Biochemist: The target is the transcriptional activator RfaH from Vibrio scophthalmi: MDEIYSASSDCKRWFLVRCKSKQEQRASLNFSNQMITSYYPTIGVLKTSRGKTTLKQEALFPGYLFVHLDISSNYASKVNNTFGVYGFVNFAGKPQMVIA

The starting minibinder is: GERIRFVITPIKPEHRPLFLAAMERQKREFRRLARRVMRETGQDSLEDALEYLRRNDPDLYERLARMRARQRVLERYYEEVLAR

The predicted pose of the binder on its target:
Amino acid sequence: MDEIYSASSDCKRWFLVRCKSKQEQRASLNFSNQMITSYYPTIGVLKTSRGKTTLKQEALFPGYLFVHLDISSNYASKVNNTFGVYGFVNFAGKPQMVIA
Amino acid sequence: GERIRFVITPIKPEHRPLFLAAMERQKREFRRLARRVMRETGQDSLEDALEYLRRNDPDLYERLARMRARQRVLERYYEEVLAR
């Protein structure tokens, strides 16, 4: 840990990660346990059948989440070794970085 | 049957670019599927392809229609809430 010169938040970017569908929450918890910040947007789904209404949260983009990390760090390899995670989504042969 | 509605959960401002990236990726996936279906059914438009699927492959029809509905809800949310 570089406590004195840690301006390294400027080196962290958001990257797209592939996981098994319906395992986004589990992957997110596993990332949190490894000190990897992650996020996946959700949408509420209201289903009404035979007068019964249920609300469930679903991933907006099933099978995907975002991780906030420095891609040159050892955290990148931890992503690939996280249970339920297939790895980074690539664009042009490189992990796909989210551009603001 | 079953009636389905979508409800958008408010997002934090810091996650807005991620929401947009997810929307754009879903849009690309929908367009790819729609083009494939139009090609495989021999239809010149998505609407004609959907009508064909409604009668000939109801499971694929439902899947494609659901993807379109979700995309429309998200685009409306973006236009009305996030783009301000």
């Amino acid at each position: 840990m570089d406590e004195i010169y840690s301006a390294s938040s400027d080196c962290k970017r958001w990257f797209l990660v592939r996981c098994k569908s319906k395992q986004e929450q589990r992957a997110s918890l596993n990332f949190s346990n490894q000190m990897i910040t992650s996020y996946y947007p959700t949408i509420g789904v209201l289903k009404t059948s035979r007068g019964k209404t249920t609300l469930k949260q679903e991933a907006l983009f099933p099978g995907y989440l975002f991780v906030h990390l420095d891609i040159s760090s050892n955290y990148a390899s931890k992503v690939n070794n996280t249970f339920g995670v297939y790895g980074f989504v690539n664009f042009a042969g490189k992990p796909q970085m989210v551009i603001a | 049957g079953e009636r389905i509605r979508f409800v958008i959960t408010p997002i934090k401002p810091e996650h807005r670019p991620l929401f947009l990236a997810a929307m754009e990726r879903q849009k690309r996936e929908f367009r790819r599927l729609a083009r494939r279906v139009m090609r495989e059914t021999g239809q010149d438009s998505l609407e004609d392809a959907l009508e064909y699927l409604r009668r000939n492959d109801p499971d694929l029809y439902e899947r494609l229609a659901r993807m379109r509905a979700r995309q429309r809800v998200l685009e409306r949310y973006y236009e009305e809430v996030l783009a301000r």

Structural biologist: Every structure and binding change here comes from computation, not measurement.

Biochemist: Is the binder predicted to bind better with V7N+H15Y+R25A?

Structural biologist: No, about the same, so the start remains the working design. Tyr15 adds the target's Trp14 to its contact with Tyr39, while Ala25 keeps Tyr64 but loses Leu16 and Gln96. Asn7 and its neighbours lose the binder strand's backbone hydrogen bonds to the target. Gains and losses may cancel.

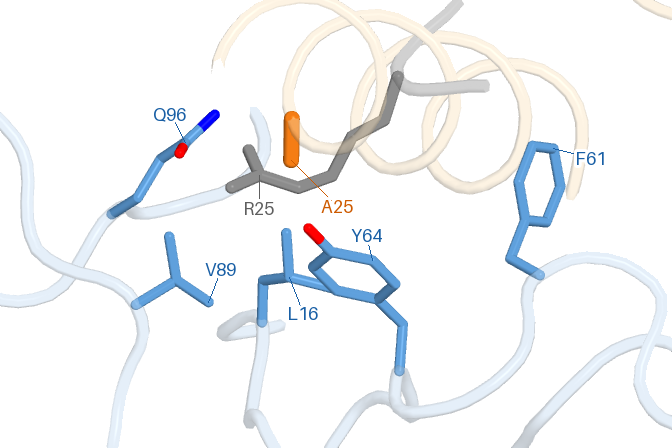
R25A near the target's Leu16, Tyr64 and Gln96, with the old side chain gray, the new one orange and target residues blue. These views use one predicted model apiece and draw its polar contacts as dashes; the text follows the consensus of the predictions, so the two can differ.

Biochemist: How would you classify predicted binding with R25Q+E29L?

Structural biologist: Unchanged. Gln25 trades the target's Leu16, Tyr64 and Gln96 for Phe61, and Leu29 cannot make glutamate's hydrogen bond to Tyr64. Those original helix contacts seem dispensable here.

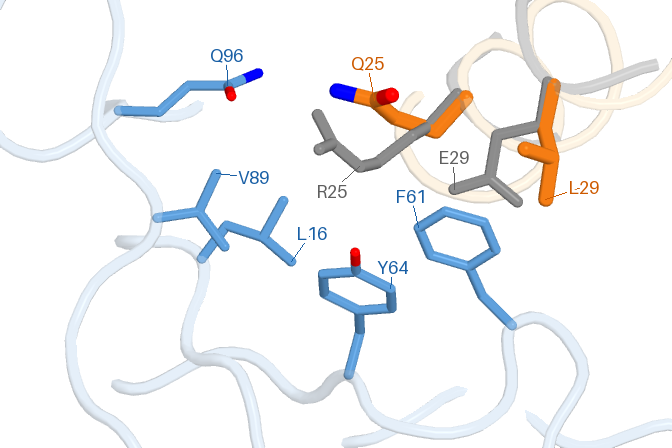
R25Q+E29L near the target's Leu16, Phe61, Tyr64 and Gln96.

Biochemist: Would you keep or drop I4M+L18Q+R25Y?

Structural biologist: Drop it; predicted binding suffers. Met4 loses the target's Lys47, and Tyr25 settles against Phe61 and Tyr64. Leu18 sits among the target's Trp14, Tyr39, Phe66 and Val98; glutamine loses Val98 and brings a polar amide into that greasy patch, a plausible but unisolated cause.

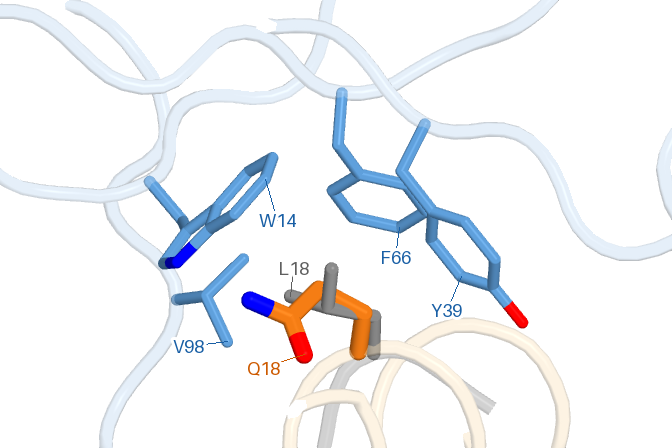
L18Q among the target's Trp14, Tyr39, Phe66 and Val98.

Biochemist: What is the expected outcome of R5E+A22G+Q26F?

Structural biologist: Probably improved binding, and this becomes the working design. Glu5 keeps the backbone bond to the target's Leu46. Gly22 withdraws from Phe61 and Phe66, while Phe26 offers Phe61 an aromatic partner. The binder's Met23 also reaches Phe61, and its Arg70 now bonds to the backbone of Ala59 and Leu60. The helices may seat better, though no edit earns individual credit.

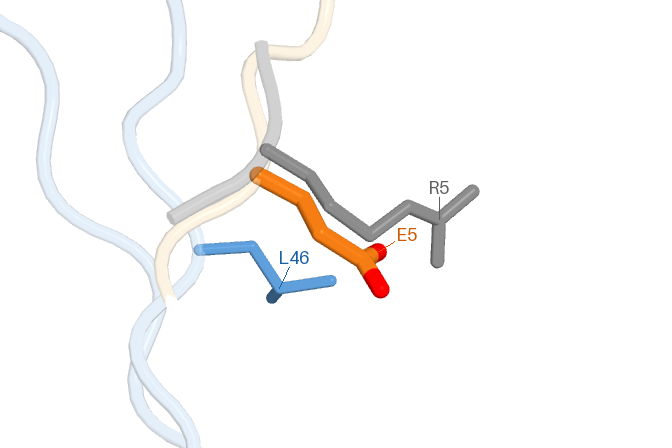
R5E beside the target's Leu46.

Biochemist: Does R3H+R66K improve predicted binding?

Structural biologist: No, it stays about the same. His3 keeps the bond to the target's Thr48, which needs only backbone atoms. Neither arginine nor lysine at binder position 66 makes a lasting contact here.

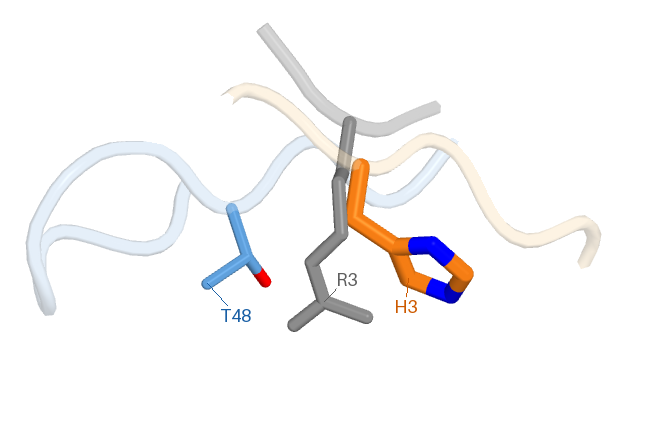
R3H beside the target's Thr48.

Biochemist: Is modelled binding increased, decreased or unchanged by A21G?

Structural biologist: Decreased. Ala21, in the binder's first helix, rests its methyl group on the target's Val98. Glycine removes that contact and may also loosen the helix.

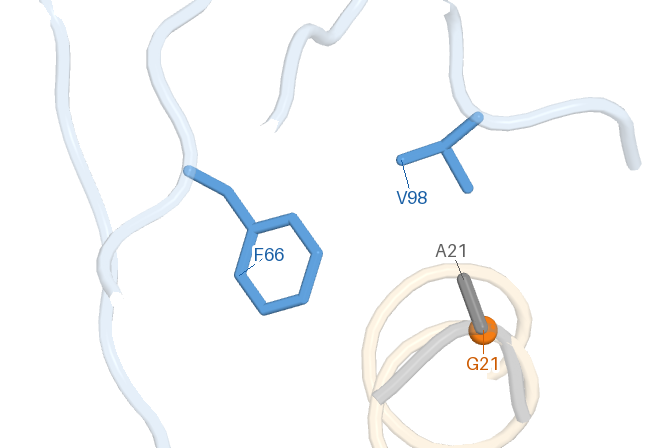
A21G near the target's Phe66 and Val98.

Biochemist: Keep or drop I4F+E29D?

Structural biologist: Keep it; predicted binding improves. Phe4 loses isoleucine's contact with the target's Lys47, and the shorter Asp29 still hydrogen-bonds to Tyr64, so neither directly explains the gain. It may come from the strand: the binder's Glu5 meets Leu46, Ile8 meets Leu60, and Thr9 pairs with Thr42's backbone, although Arg3 releases Thr48.

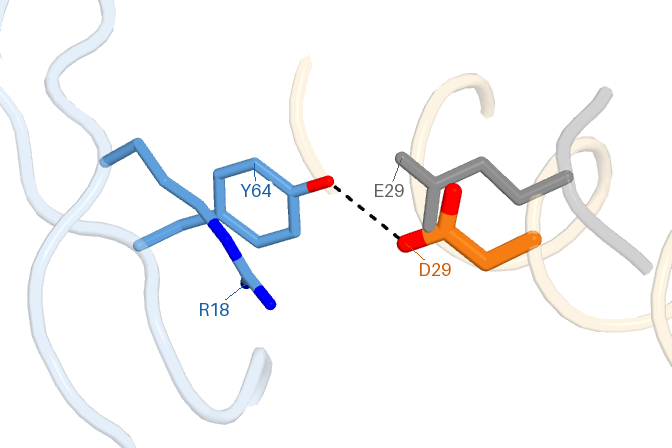
E29D near the target's Arg18 and Tyr64.

Biochemist: What should we expect from I11W+G22V+L74Y?

Structural biologist: Probably greatly diminished binding. Trp11 reaches the target's Tyr39, Val22 presses on Leu16, Phe61 and Tyr64, and Tyr74 adds a bond to Leu60's backbone. But the binder shifts, and its Thr9 lets go of Thr42. The combined bulk may be more than the original fit allows.

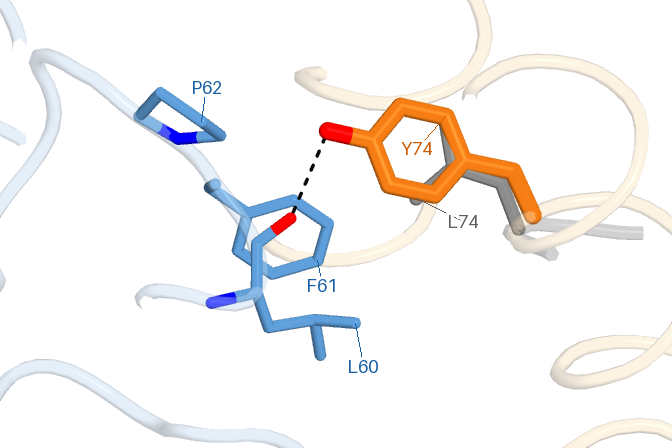
L74Y near the target's Leu60, Phe61 and Pro62, with the old binder laid onto the new pose.

Biochemist: Does the model favor P17M+G22W?

Structural biologist: No, predicted binding is far worse. Met17 touches the target's Ala100 as proline does. Trp22 lies against Phe61 and Phe66, which glycine only grazes, while the binder's Ile8 loses Leu60 and Thr9 loses backbone bonds to Thr42. Together with the valine result, this suggests position 22 has little room, though neither edit appears alone.

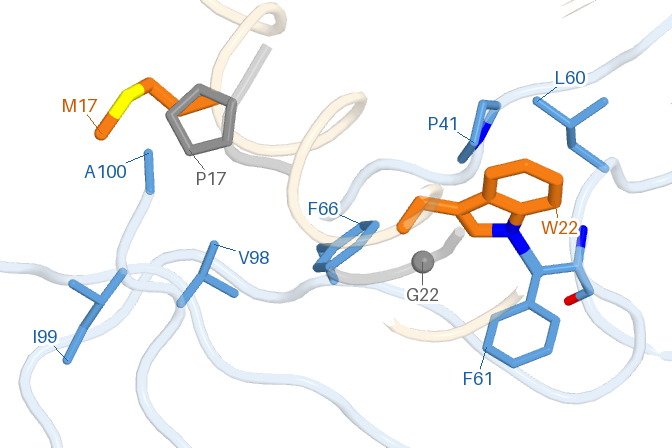
P17M+G22W near the target's Phe61, Phe66, Val98 and Ala100.

Biochemist: How would you classify A21Y?

Structural biologist: Predicted binding decreases. Tyr21 reaches beyond the target's Val98 to Leu16 and Gln96, but the binder's Arg25 loses its bond to Gln96, and Ile8 loses Leu60. With glycine also worse, alanine seems the size that fits.

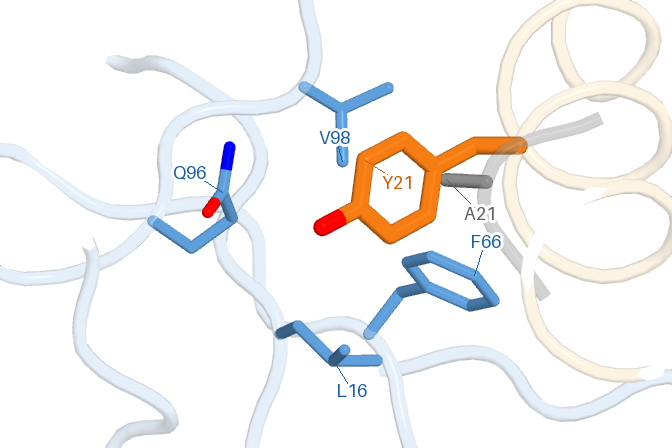
A21Y near the target's Leu16, Gln96 and Val98.

Biochemist: Would you keep V7Y?

Structural biologist: Keep it; modelled binding improves. Tyr7 retains valine's backbone bond to the target's Gly44 and lays its ring on Leu46. The binder's Arg3 regains Thr48, and its Glu2 forms a salt bridge with Lys47. The ring plausibly steadies the paired strands.

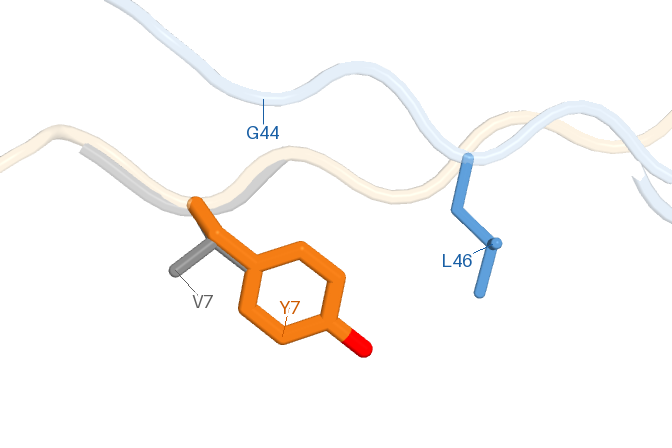
V7Y beside the target's Gly44 and Leu46.

Biochemist: What is expected of R3S+R70I?

Structural biologist: Probably much weaker binding. Ser3 preserves the backbone bond to the target's Thr48. Arg70, on the third helix, forms a salt bridge with Glu58 and hydrogen-bonds to the backbone of Ala59 and Leu60. Isoleucine can do neither and keeps only Ile43, making it the likelier cause.

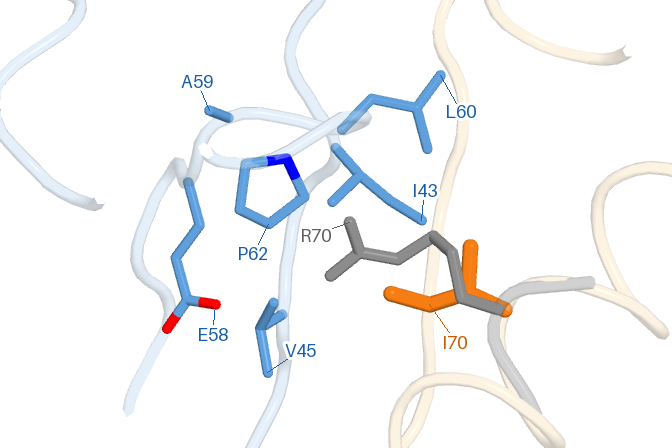
R70I near the target's Ile43, Glu58, Ala59 and Leu60.

Biochemist: Is binding predicted to improve with R3E+H15Y?

Structural biologist: No, it is worse. Glu3 still pairs with the target's Thr48, and Tyr15 adds Trp14 to Tyr39. The contacts don't explain the decline.

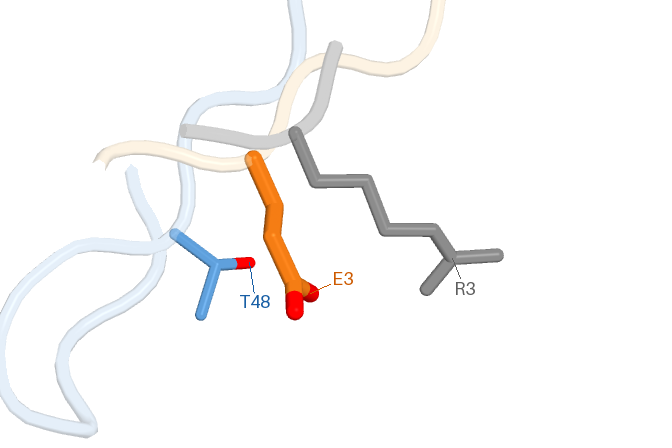
R3E beside the target's Thr48.

Biochemist: Which way does predicted binding go with Y7I+L74W?

Structural biologist: It decreases. Ile7 keeps the target's Gly44 and Leu46, and Trp74 keeps Leu60 and Phe61. However, the binder's Ile8 loses Leu60, Thr9 loses its backbone pairing with Thr42, and Arg70 loses Ala59. Either changed shape could be unsettling these neighbours.

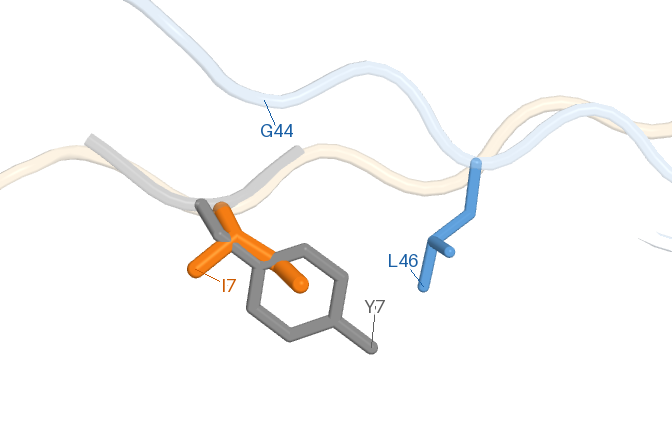
Y7I beside the target's Gly44 and Leu46.

Biochemist: Keep or drop E2L+R3M+H15Y?

Structural biologist: Either way; predicted binding barely shifts, so the working design stands. Leu2 touches the target's Lys47 without glutamate's salt bridge, but the binder's Glu62 supplies one, perhaps compensating. Met3 holds Thr48, and Tyr15 stays on Tyr39.

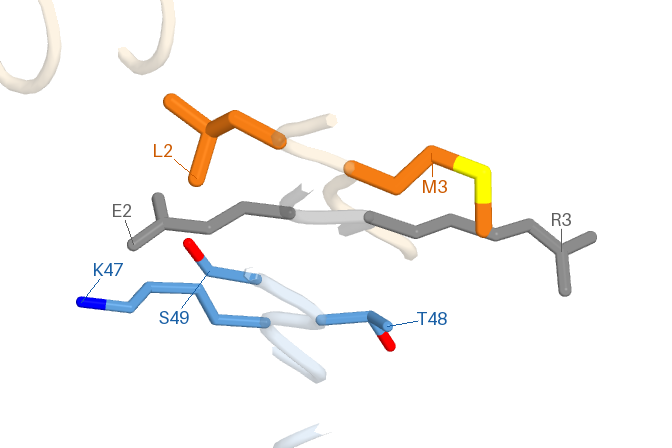
E2L+R3M near the target's Lys47, Thr48 and Ser49.

Biochemist: What is the likely outcome of F4D+E5V+T9L?

Structural biologist: Probably diminished binding. Phe4 by now rests on the target's Lys47; Asp4 adds a salt bridge there as the binder's Glu2 loses its own. Val5 keeps Leu46. Leu9 abandons threonine's hydrogen bonds to Thr42, and Arg3 releases Thr48, so the strand appears to fray at both ends.

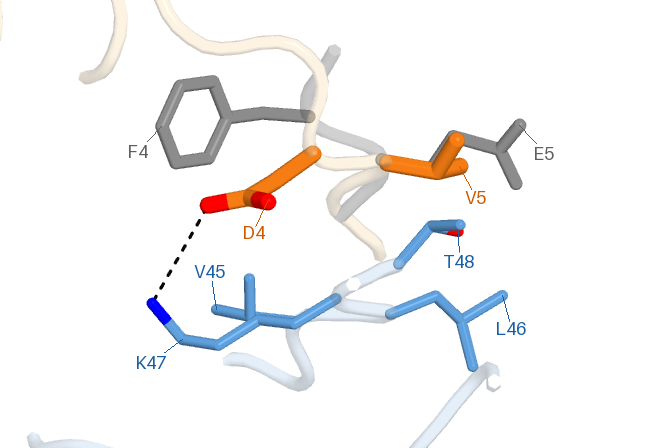
F4D+E5V near the target's Val45, Leu46, Lys47 and Thr48.

Biochemist: Does H15Y+L18F bind better in the model?

Structural biologist: No, worse. Tyr15 stays on the target's Tyr39, and Phe18 meets the same hydrophobic patch as leucine, yet the binder's Thr9 loses Thr42. Since Tyr15 also appears in neutral steps, I suspect the larger ring at 18 disturbs the fit.

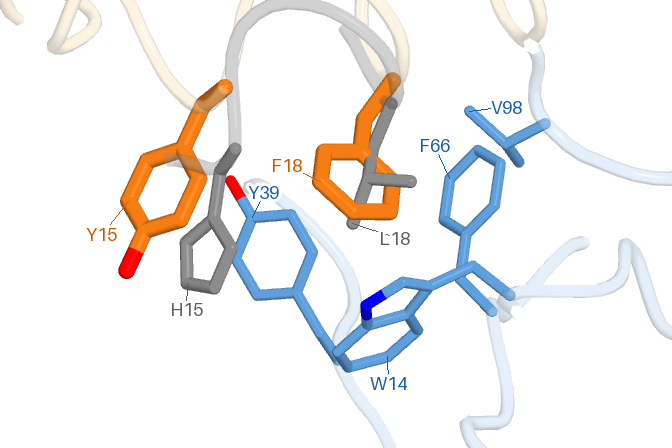
H15Y+L18F among the target's Trp14, Tyr39, Phe66 and Val98.

Biochemist: How do you classify the predicted effect of R3N+T9S?

Structural biologist: Decreased binding. Asn3 retains the target's Thr48, but Ser9 only brushes Thr42. Serine has a hydroxyl too, so threonine's branched shape may be what positions this loop for hydrogen bonding.

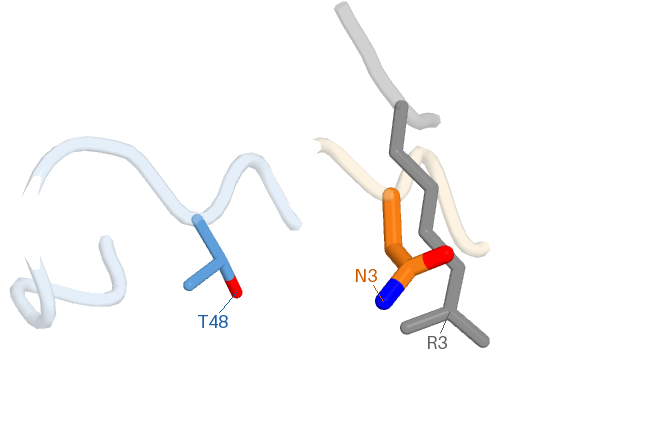
R3N beside the target's Thr48.

Biochemist: Would you keep or drop R25A+R66K?

Structural biologist: Keep it; predicted binding improves. Ala25 gives up the target's Leu16 and Gln96 but stays on Tyr64, and the binder's Asp29 gains a salt bridge with the target's Arg18, perhaps freed by removing a nearby positive charge. Lys66 forms a salt bridge with Glu58, which arginine hardly reaches. Each edit appears earlier in a neutral combination, so context seems to matter.

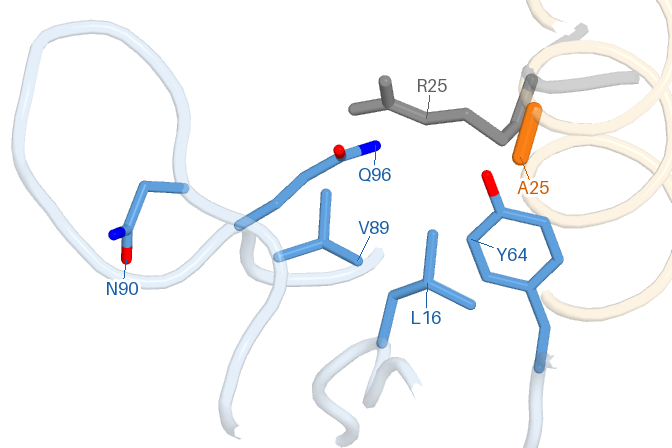
R25A near the target's Leu16, Tyr64 and Gln96.

Biochemist: Which design is best overall?

Structural biologist: This last one, carrying I4F+R5E+V7Y+A22G+R25A+Q26F+E29D+R66K. It is predicted to bind far better than the start, with a confidently modelled interface: GERFEFYITPIKPEHRPLFLAGMEAFKRDFRRLARRVMRETGQDSLEDALEYLRRNDPDLYERLAKMRARQRVLERYYEEVLAR

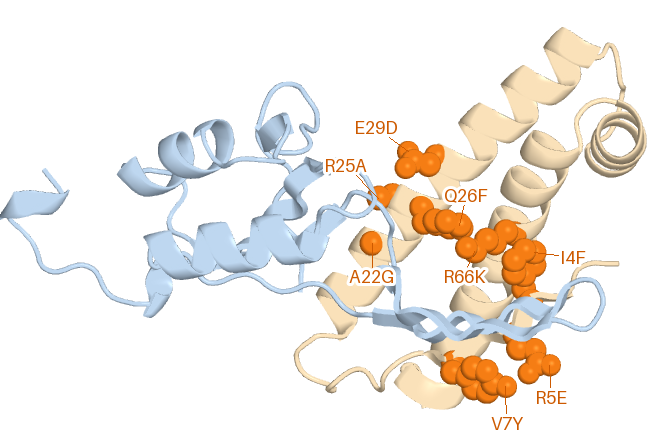
The final complex, with the target pale blue, the binder pale orange and side chains that differ from the start as orange spheres.

Biochemist: What does this target want from a binder?

Structural biologist: The predictions favor a strand paired with the target's Thr42, Gly44, Leu46 and Thr48, with tyrosine at binder position 7 and threonine at 9. On the first helix, they favor Leu18 in the target's aromatic patch, alanine at 21 against Val98, and small residues at 22 and 25. The binder's Phe19 and Leu74 cover the target's Leu60 and Phe61.

Around that core, they favor complementary charges: the binder's Arg70 and Lys66 by the target's Glu58, Asp29 by its Arg18, and an acidic residue by its Lys47. They disfavor glycine or tyrosine at binder position 21 and, less certainly because the edits come in groups, bulk at 22 or 74 and replacing Leu18, Thr9 or Arg70. Larger side chains that add local contacts while loosening the strand tend to fare worse.